Scientist: The target is a DUF4440 domain-containing protein from Pseudomonadota, and the binder is a nanobody.

The target sequence is: MQVEPIREEILRLERERCRALVARDLQALAGLMDDRLVHVHATGKVDDKAQYLEMVAQHIDFLRVERADMNVRVHGDTAIASGHLEQAIVLRESGEKRLMKAYATQVWIRSEGAWRQCAFQATNT

The starting nanobody is: QLQLVESGGGLVQAGGSMRLSCAASNNIDHFAMGWHRQAPGKQRELVAKIDWRGTYYADSVKGRFTISRDNTKNTVYLQMNSLKVEDTAVYYCAARFVYFTTEYWGQGTQVTVSS

Backbone model:
Amino acid sequence: MQVEPIREEILRLERERCRALVARDLQALAGLMDDRLVHVHATGKVDDKAQYLEMVAQHIDFLRVERADMNVRVHGDTAIASGHLEQAIVLRESGEKRLMKAYATQVWIRSEGAWRQCAFQATNT
Amino acid sequence: QLQLVESGGGLVQAGGSMRLSCAASNNIDHFAMGWHRQAPGKQRELVAKIDWRGTYYADSVKGRFTISRDNTKNTVYLQMNSLKVEDTAVYYCAARFVYFTTEYWGQGTQVTVSS
Repeated sequence: MQVEPIREEILRLERERCRALVARDLQALAGLMDDRLVHVHATGKVDDKAQYLEMVAQHIDFLRVERADMNVRVHGDTAIASGHLEQAIVLRESGEKRLMKAYATQVWIRSEGAWRQCAFQATNT
Repeated sequence: QLQLVESGGGLVQAGGSMRLSCAASNNIDHFAMGWHRQAPGKQRELVAKIDWRGTYYADSVKGRFTISRDNTKNTVYLQMNSLKVEDTAVYYCAARFVYFTTEYWGQGTQVTVSS
């Protein structure tokens, strides 16, 4: 399997994840996520898939989600993507706005013909 | 903005007990909650914290103090037993939304332990 087409697909999927966050498109987000997702936030909070989707639905508005300098490494049915992340977010309960700058590493797995994110971890920079 | 109001402080004899309360203006289901204290001339220090990983206590209070929360009442408690003169301080309630690093603070309540 050639690596370049897979790398391009992972980058496309990450752009779709960023779009879906801003749009609060929960169906699109759920389709990008493996059911065993582990999402580690920059604060150390660990969410499963349902908890992460609840956060997007109820607690945080994503005004802008951007990636830069993405590196994608592919090994069989696993892809590891890392790079800069910048998110402009609003805590819905208080209206408090934050600009989050981080470096993020994420793992995508191919299962039943589709790539889905199974791990995500961000560290504030 | 989340607002926090402490109550329950006052004067207590050494060896006595006291319960502090912290009422929050909003739902606290997704907040890490904690108690800090500041004695005269000292830096504010973490006393107890409760978050998604469990409860945590400063060594100086472990076994004597208990943090708890009642999310249905948006309230956090600090039960203080076997009080010592060294526990004299202003006690502050603190909250942090679990996805952000910003902390919200109460105005504090004075605890004075007399010998």

Where do they meet?

Colleague: The target site spans strand residues such as His41, Lys45, Ile60, Leu91 and Arg98, helical Met55 and His59, and loop residues including Thr43. The nanobody engages it mainly through CDR3. Numbering runs sequentially along each chain. All structures and outcomes here are computed predictions, with no binding measurements behind them.

Scientist: Call the best design so far the template. What does p.Phe100Ile do to the starting one?

Colleague: Phe100 in CDR3 rests against target Ile89, Leu91 and Arg98. The variant comes out ahead in the prediction and becomes the template. Ile100 contacts target Ile60 and Ile89, so a compact branched chain may suit this hydrophobic patch. Other contacts shift too: binder Thr101 gains a hydrogen bond to target Asn124, while binder Tyr99 loses one to target Asp47.

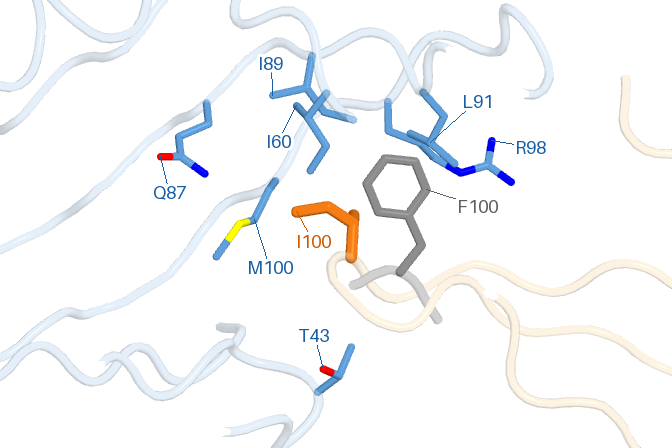
The p.Phe100Ile site, with the old side chain gray, the new one orange, and target residues including Ile60, Ile89 and Leu91 blue. In every panel, a dashed line is a polar contact in that particular model; some don't hold up in repeat predictions, and the text doesn't count them.

Scientist: What about p.Val98Ser?

Colleague: Val98 in CDR3 touches target Lys45, and its backbone hydrogen-bonds to target Thr43. Predicted affinity is far lower. No reliable pose emerges. Serine has the same backbone groups, so valine's nonpolar bulk probably helps hold them in place.

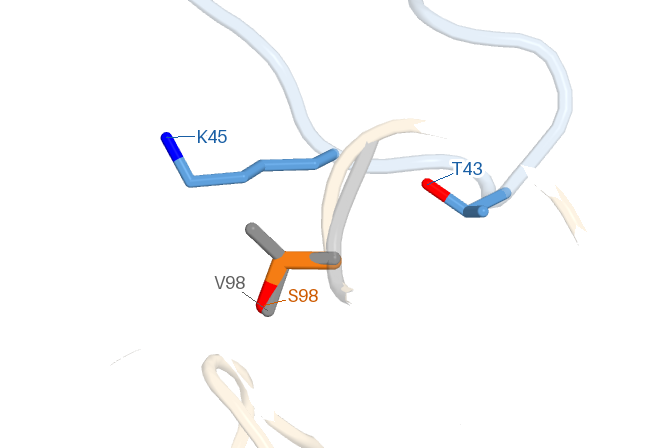
The p.Val98Ser mutation beside target Thr43 and Lys45.

Scientist: And p.Tyr99Gly, next along the loop?

Colleague: Tyr99 lies among target His41, Lys45, Met55, His59 and Ile60. The predicted effect is strongly negative, and the binder's placement becomes uncertain. Glycine likely leaves that space empty and loosens the loop.

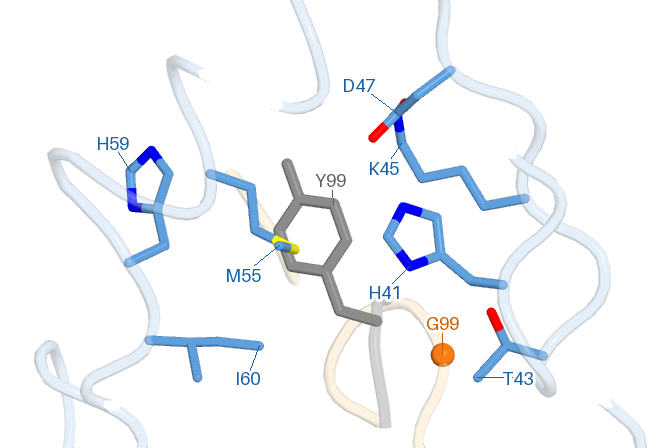
The p.Tyr99Gly variant laid onto the template's pose, near target His41, Met55 and Ile60.

Scientist: How does p.Asn27Glu fare in CDR1?

Colleague: Asn27 only grazes target Glu93. Predicted affinity is about the same, so the template stays. Glu27 makes no lasting contact, and can probably point into solvent, away from the like charge.

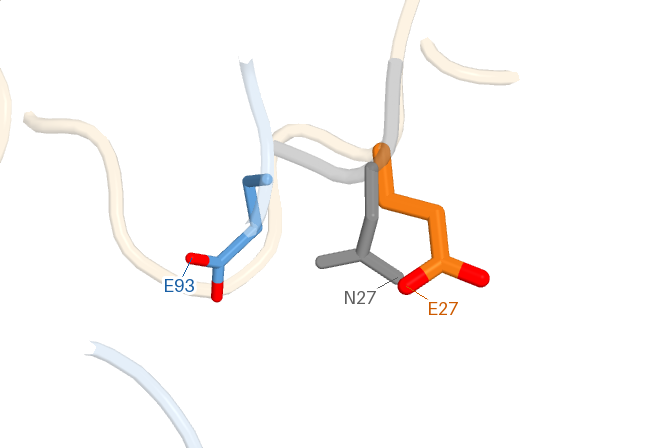
The p.Asn27Glu mutation with target Glu93.

Scientist: What happens with p.Tyr99Arg?

Colleague: This replaces the ring lying against target His41, Met55, Ile60 and their neighbours. The variant comes out far behind in the prediction, without a dependable pose. Length alone seems insufficient: arginine lacks the aromatic ring and brings positive charge near target Lys45.

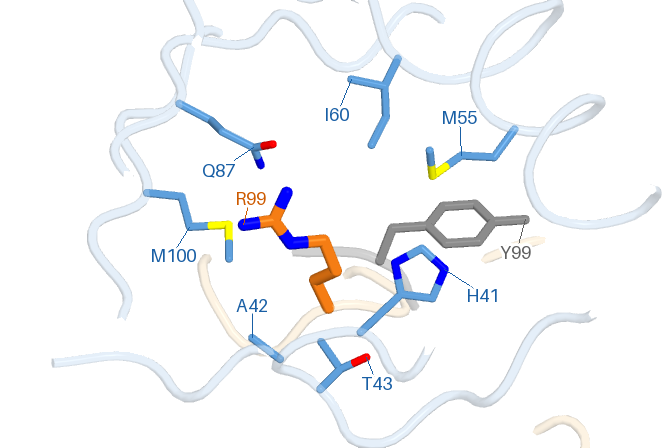
The p.Tyr99Arg variant superimposed on the template's pose, with target His41, Met55 and Ile60.

Scientist: And p.Trp52Phe together with p.Arg96His?

Colleague: Trp52 in CDR2 covers target Gly44 and Lys45, while Arg96 in CDR3 has no stable contact. The pair comes out roughly level in the prediction, and neither is kept. Phe52 covers the same residues and His96 stays unengaged. A smaller ring may suffice here, though the mutations could also offset each other.

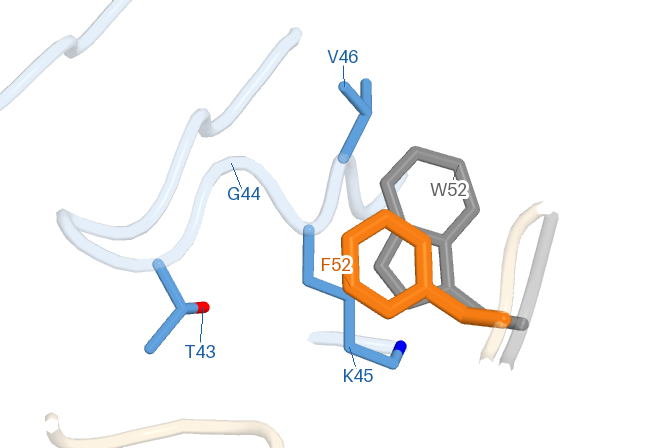
The p.Trp52Phe mutation near target Gly44 and Lys45.

Scientist: What does p.Tyr104Thr do?

Colleague: Tyr104, at the end of CDR3, leans on target Glu96 and hydrogen-bonds to it. The predicted effect is negative. Thr104 makes no persistent contact, probably because its hydroxyl cannot reach as far. Contacts around binder Tyr99 and Ile100 also rearrange.

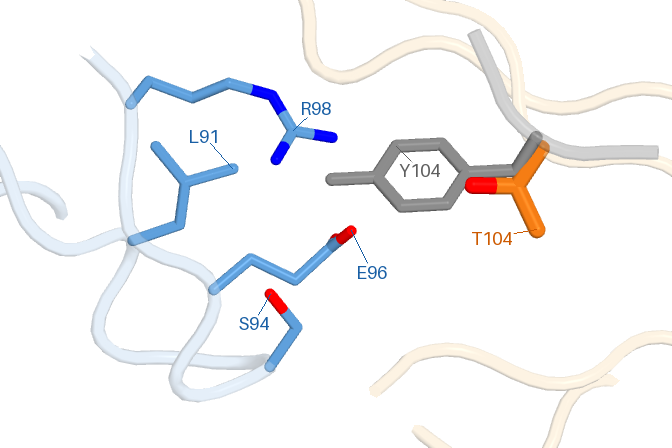
The p.Tyr104Thr mutation with target Leu91, Glu96 and Arg98.

Scientist: How about p.Trp52Glu?

Colleague: The template still has Trp52 over target Gly44 and Lys45. Predicted affinity is lower with glutamate. Glu52 keeps the Lys45 contact but loses Gly44. Glycine leaves the strand's backbone exposed, and a flat ring probably suits that surface better than a charge complementary to the lysine.

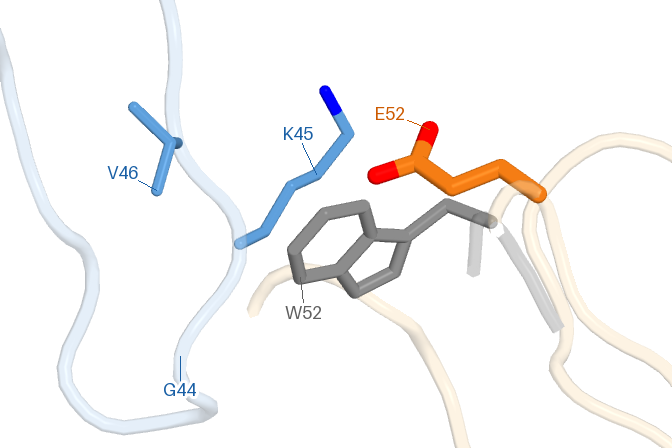
The p.Trp52Glu mutation beside target Gly44, Lys45 and Val46.

Scientist: What comes of p.His30Tyr?

Colleague: His30 in CDR1 sits against His59 on the target's helix. This variant comes out behind in the prediction. Its pose is uncertain, so contacts cannot explain the result, though the larger ring may fit poorly.

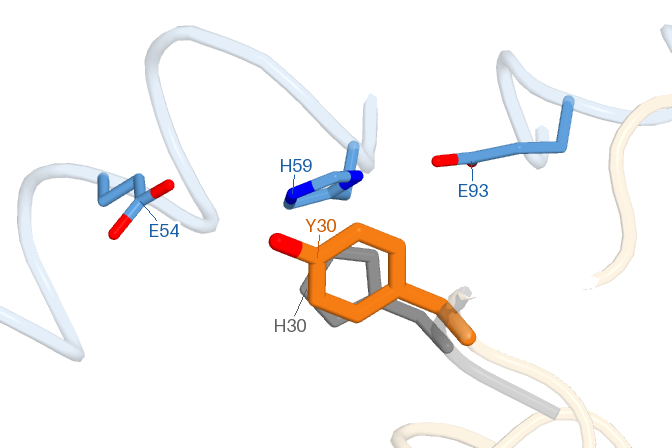
The p.His30Tyr mutation with target Glu54, His59 and Glu93.

Scientist: And p.Thr102Lys in CDR3?

Colleague: Thr102 touches target Arg98. The predicted effect is large and negative, and the binder cannot be placed with confidence. A long, positively charged side chain is plausibly repelled by that arginine.

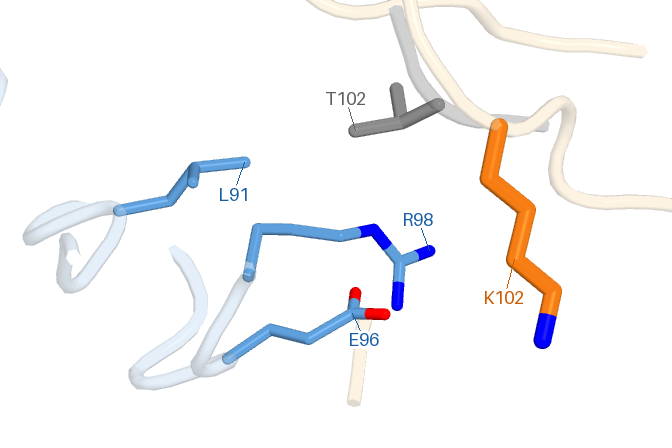
The p.Thr102Lys variant laid onto the template's pose, near target Leu91, Glu96 and Arg98.

Scientist: What about combining p.Phe31Tyr and p.Thr101Pro?

Colleague: Phe31 in CDR1 brushes target Glu93, and Thr101 in CDR3 hydrogen-bonds to target Asn124. Predicted affinity is higher, and both mutations enter the template. Tyr31 only skims target Leu91 and Ser94, while Pro101 trades the hydrogen bond for packing against target Ala42, Thr43 and Asn124. Proline may also stiffen the loop, but no variant separates the two contributions.

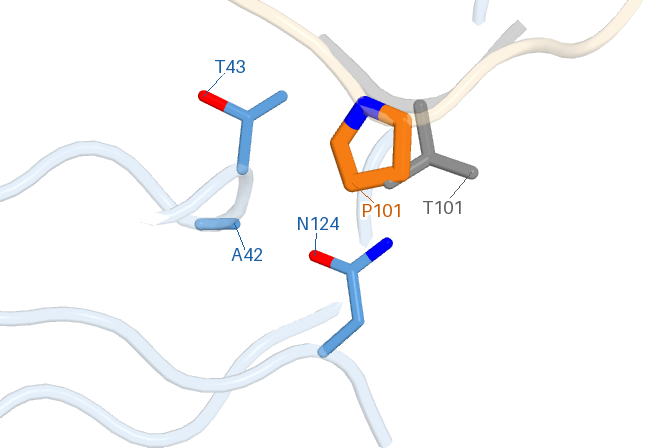
The p.Thr101Pro mutation beside target Ala42, Thr43 and Asn124.

Scientist: How does p.Thr102Ile do on that template?

Colleague: Thr102 both touches and hydrogen-bonds to target Arg98 here. The predicted effect is positive, and the mutation is carried forward. Ile102 gives up the bond but contacts target Leu91 as well as Arg98, while binder Ile100 loses touch with target Ile60. Isoleucine probably suits the leucine and the arginine's hydrocarbon stem, without the charge that lysine brings.

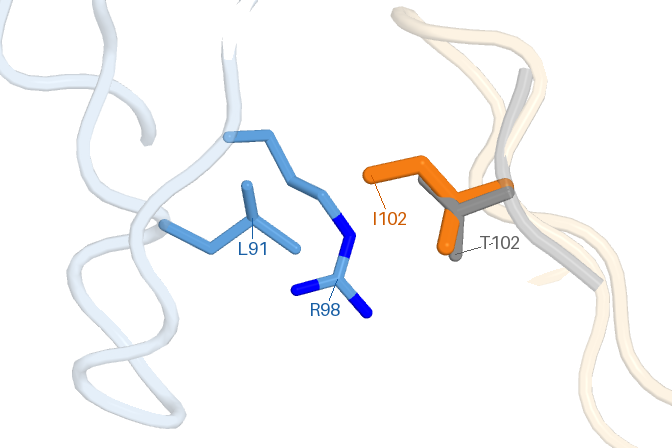
The p.Thr102Ile mutation with target Leu91 and Arg98.

Scientist: What happens with p.Tyr99Trp?

Colleague: Tyr99 still lies among target His41, Lys45, Met55, His59 and Ile60. Tryptophan comes out ahead in the prediction and joins the template. It keeps those contacts except Lys45 and adds a hydrogen bond to target Asp47. Taken with glycine and arginine, this suggests a pocket suited to a large aromatic ring bearing a hydrogen-bond donor.

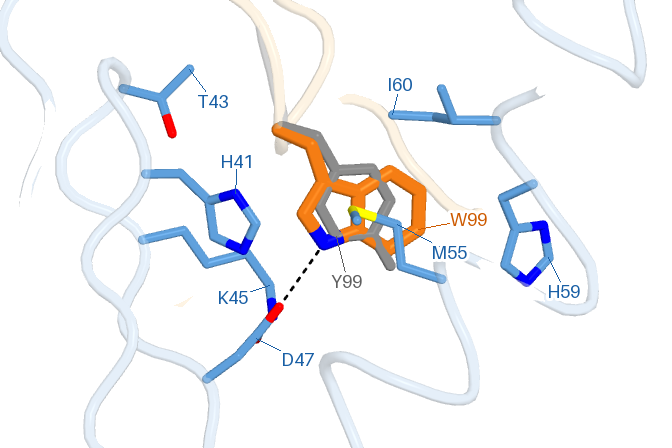
The p.Tyr99Trp mutation among target His41, Asp47, Met55, His59 and Ile60.

Scientist: And p.Asn27Ile?

Colleague: Asn27 remains in marginal contact with target Glu93. Predicted affinity is essentially unchanged, so the template keeps asparagine. Ile27 does settle against Glu93, but with glutamate also making little difference, this position seems peripheral.

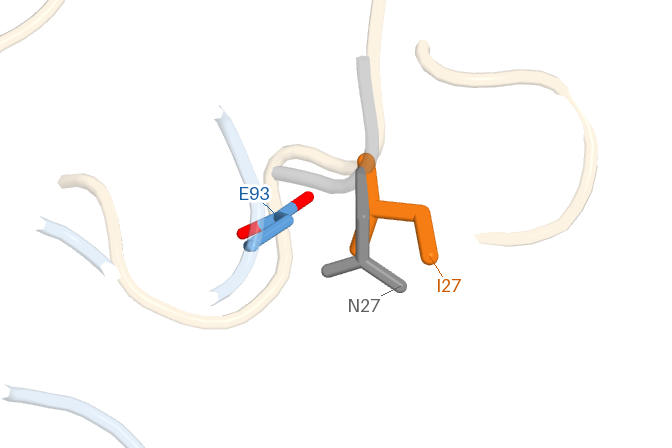
The p.Asn27Ile mutation next to target Glu93.

Scientist: What does p.Arg96Leu do?

Colleague: Binder Arg96 now just reaches target Thr43. With leucine, predicted affinity is higher, and this variant becomes the template. Leu96 makes fuller contact with Thr43. A shorter nonpolar chain may fit against the threonine's methyl group without confining a charge at the interface.

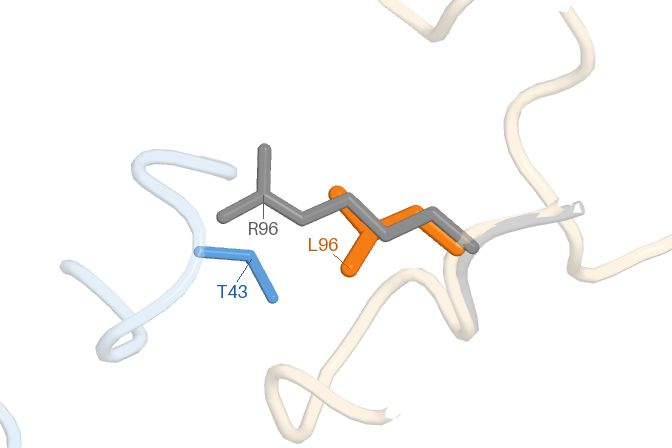
The p.Arg96Leu mutation beside target Thr43.

Scientist: How about its neighbour, with p.Phe97Gly?

Colleague: Phe97 bridges target Ile60 and Leu91. The variant falls far behind in the prediction. Gly97 merely brushes target Thr43. Binder Trp99 also loses its bond to target Asp47, and binder Gln1 its contact with target Glu96. The ring likely both covers the hydrophobic patch and braces the loop.

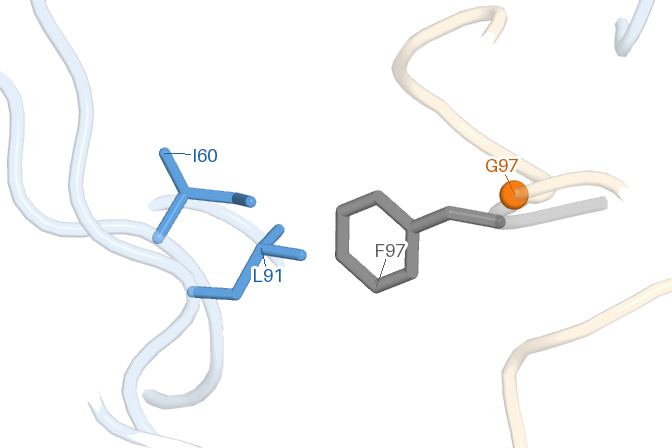
The p.Phe97Gly mutation with target Ile60 and Leu91.

Scientist: And p.Trp52Phe by itself?

Colleague: In this template, Trp52 spans target Thr43, Gly44 and Lys45. The predicted effect is negative, so tryptophan stays. Phe52 keeps Gly44 and Lys45 but misses Thr43, and binder Ile100 loses contact with target Met100. The level result alongside p.Arg96His comes from a template where Trp52 lacks that Thr43 contact, so the larger ring's value may depend on its surroundings.

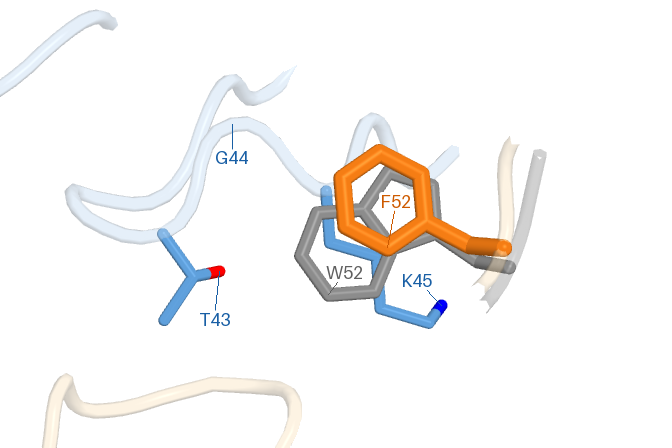
The p.Trp52Phe mutation beside target Thr43, Gly44 and Lys45.

Scientist: Which design ranks best overall?

Colleague: The one combining p.Phe31Tyr, p.Arg96Leu, p.Tyr99Trp, p.Phe100Ile, p.Thr101Pro and p.Thr102Ile. It comes out far ahead of the start in the prediction, with a confidently modelled interface.

Its sequence is: QLQLVESGGGLVQAGGSMRLSCAASNNIDHYAMGWHRQAPGKQRELVAKIDWRGTYYADSVKGRFTISRDNTKNTVYLQMNSLKVEDTAVYYCAALFVWIPIEYWGQGTQVTVSS

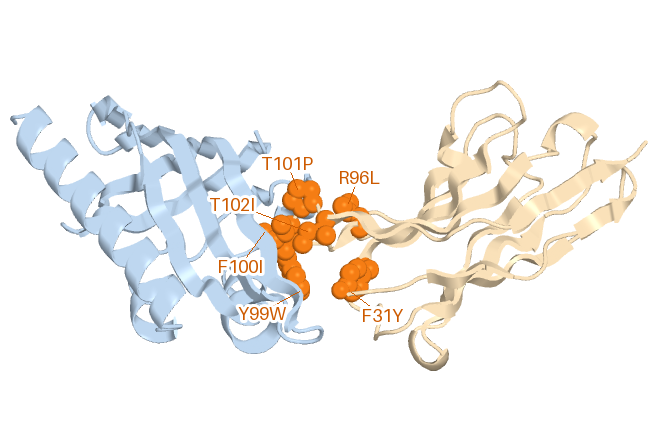
The whole final complex, with the target pale blue, the binder pale orange, and side chains that differ from the start as orange spheres.

Scientist: So what does this target want from a binder?

Colleague: The predictions favor a largely hydrophobic CDR3 built around Phe97, Val98 and Trp99. Position 97 supplies a ring across target Ile60 and Leu91, position 98 a branched side chain with a backbone bond to target Thr43, and position 99 a large aromatic that can donate a hydrogen bond to target Asp47. Around them, aliphatic side chains are preferred at binder positions 96, 100 and 102. Pro101 fits too, though it is supported only together with Tyr31.

At the edges, the predictions favor keeping binder His30 against target His59, binder Trp52 over target Thr43 to Lys45, and binder Tyr104 bonded to target Glu96. Binder position 27 appears tolerant. They argue against glycine at binder positions 97 or 99, small polar residues at 98 or 104, tyrosine at 30, and the charges of glutamate at 52, arginine at 99 or lysine at 102.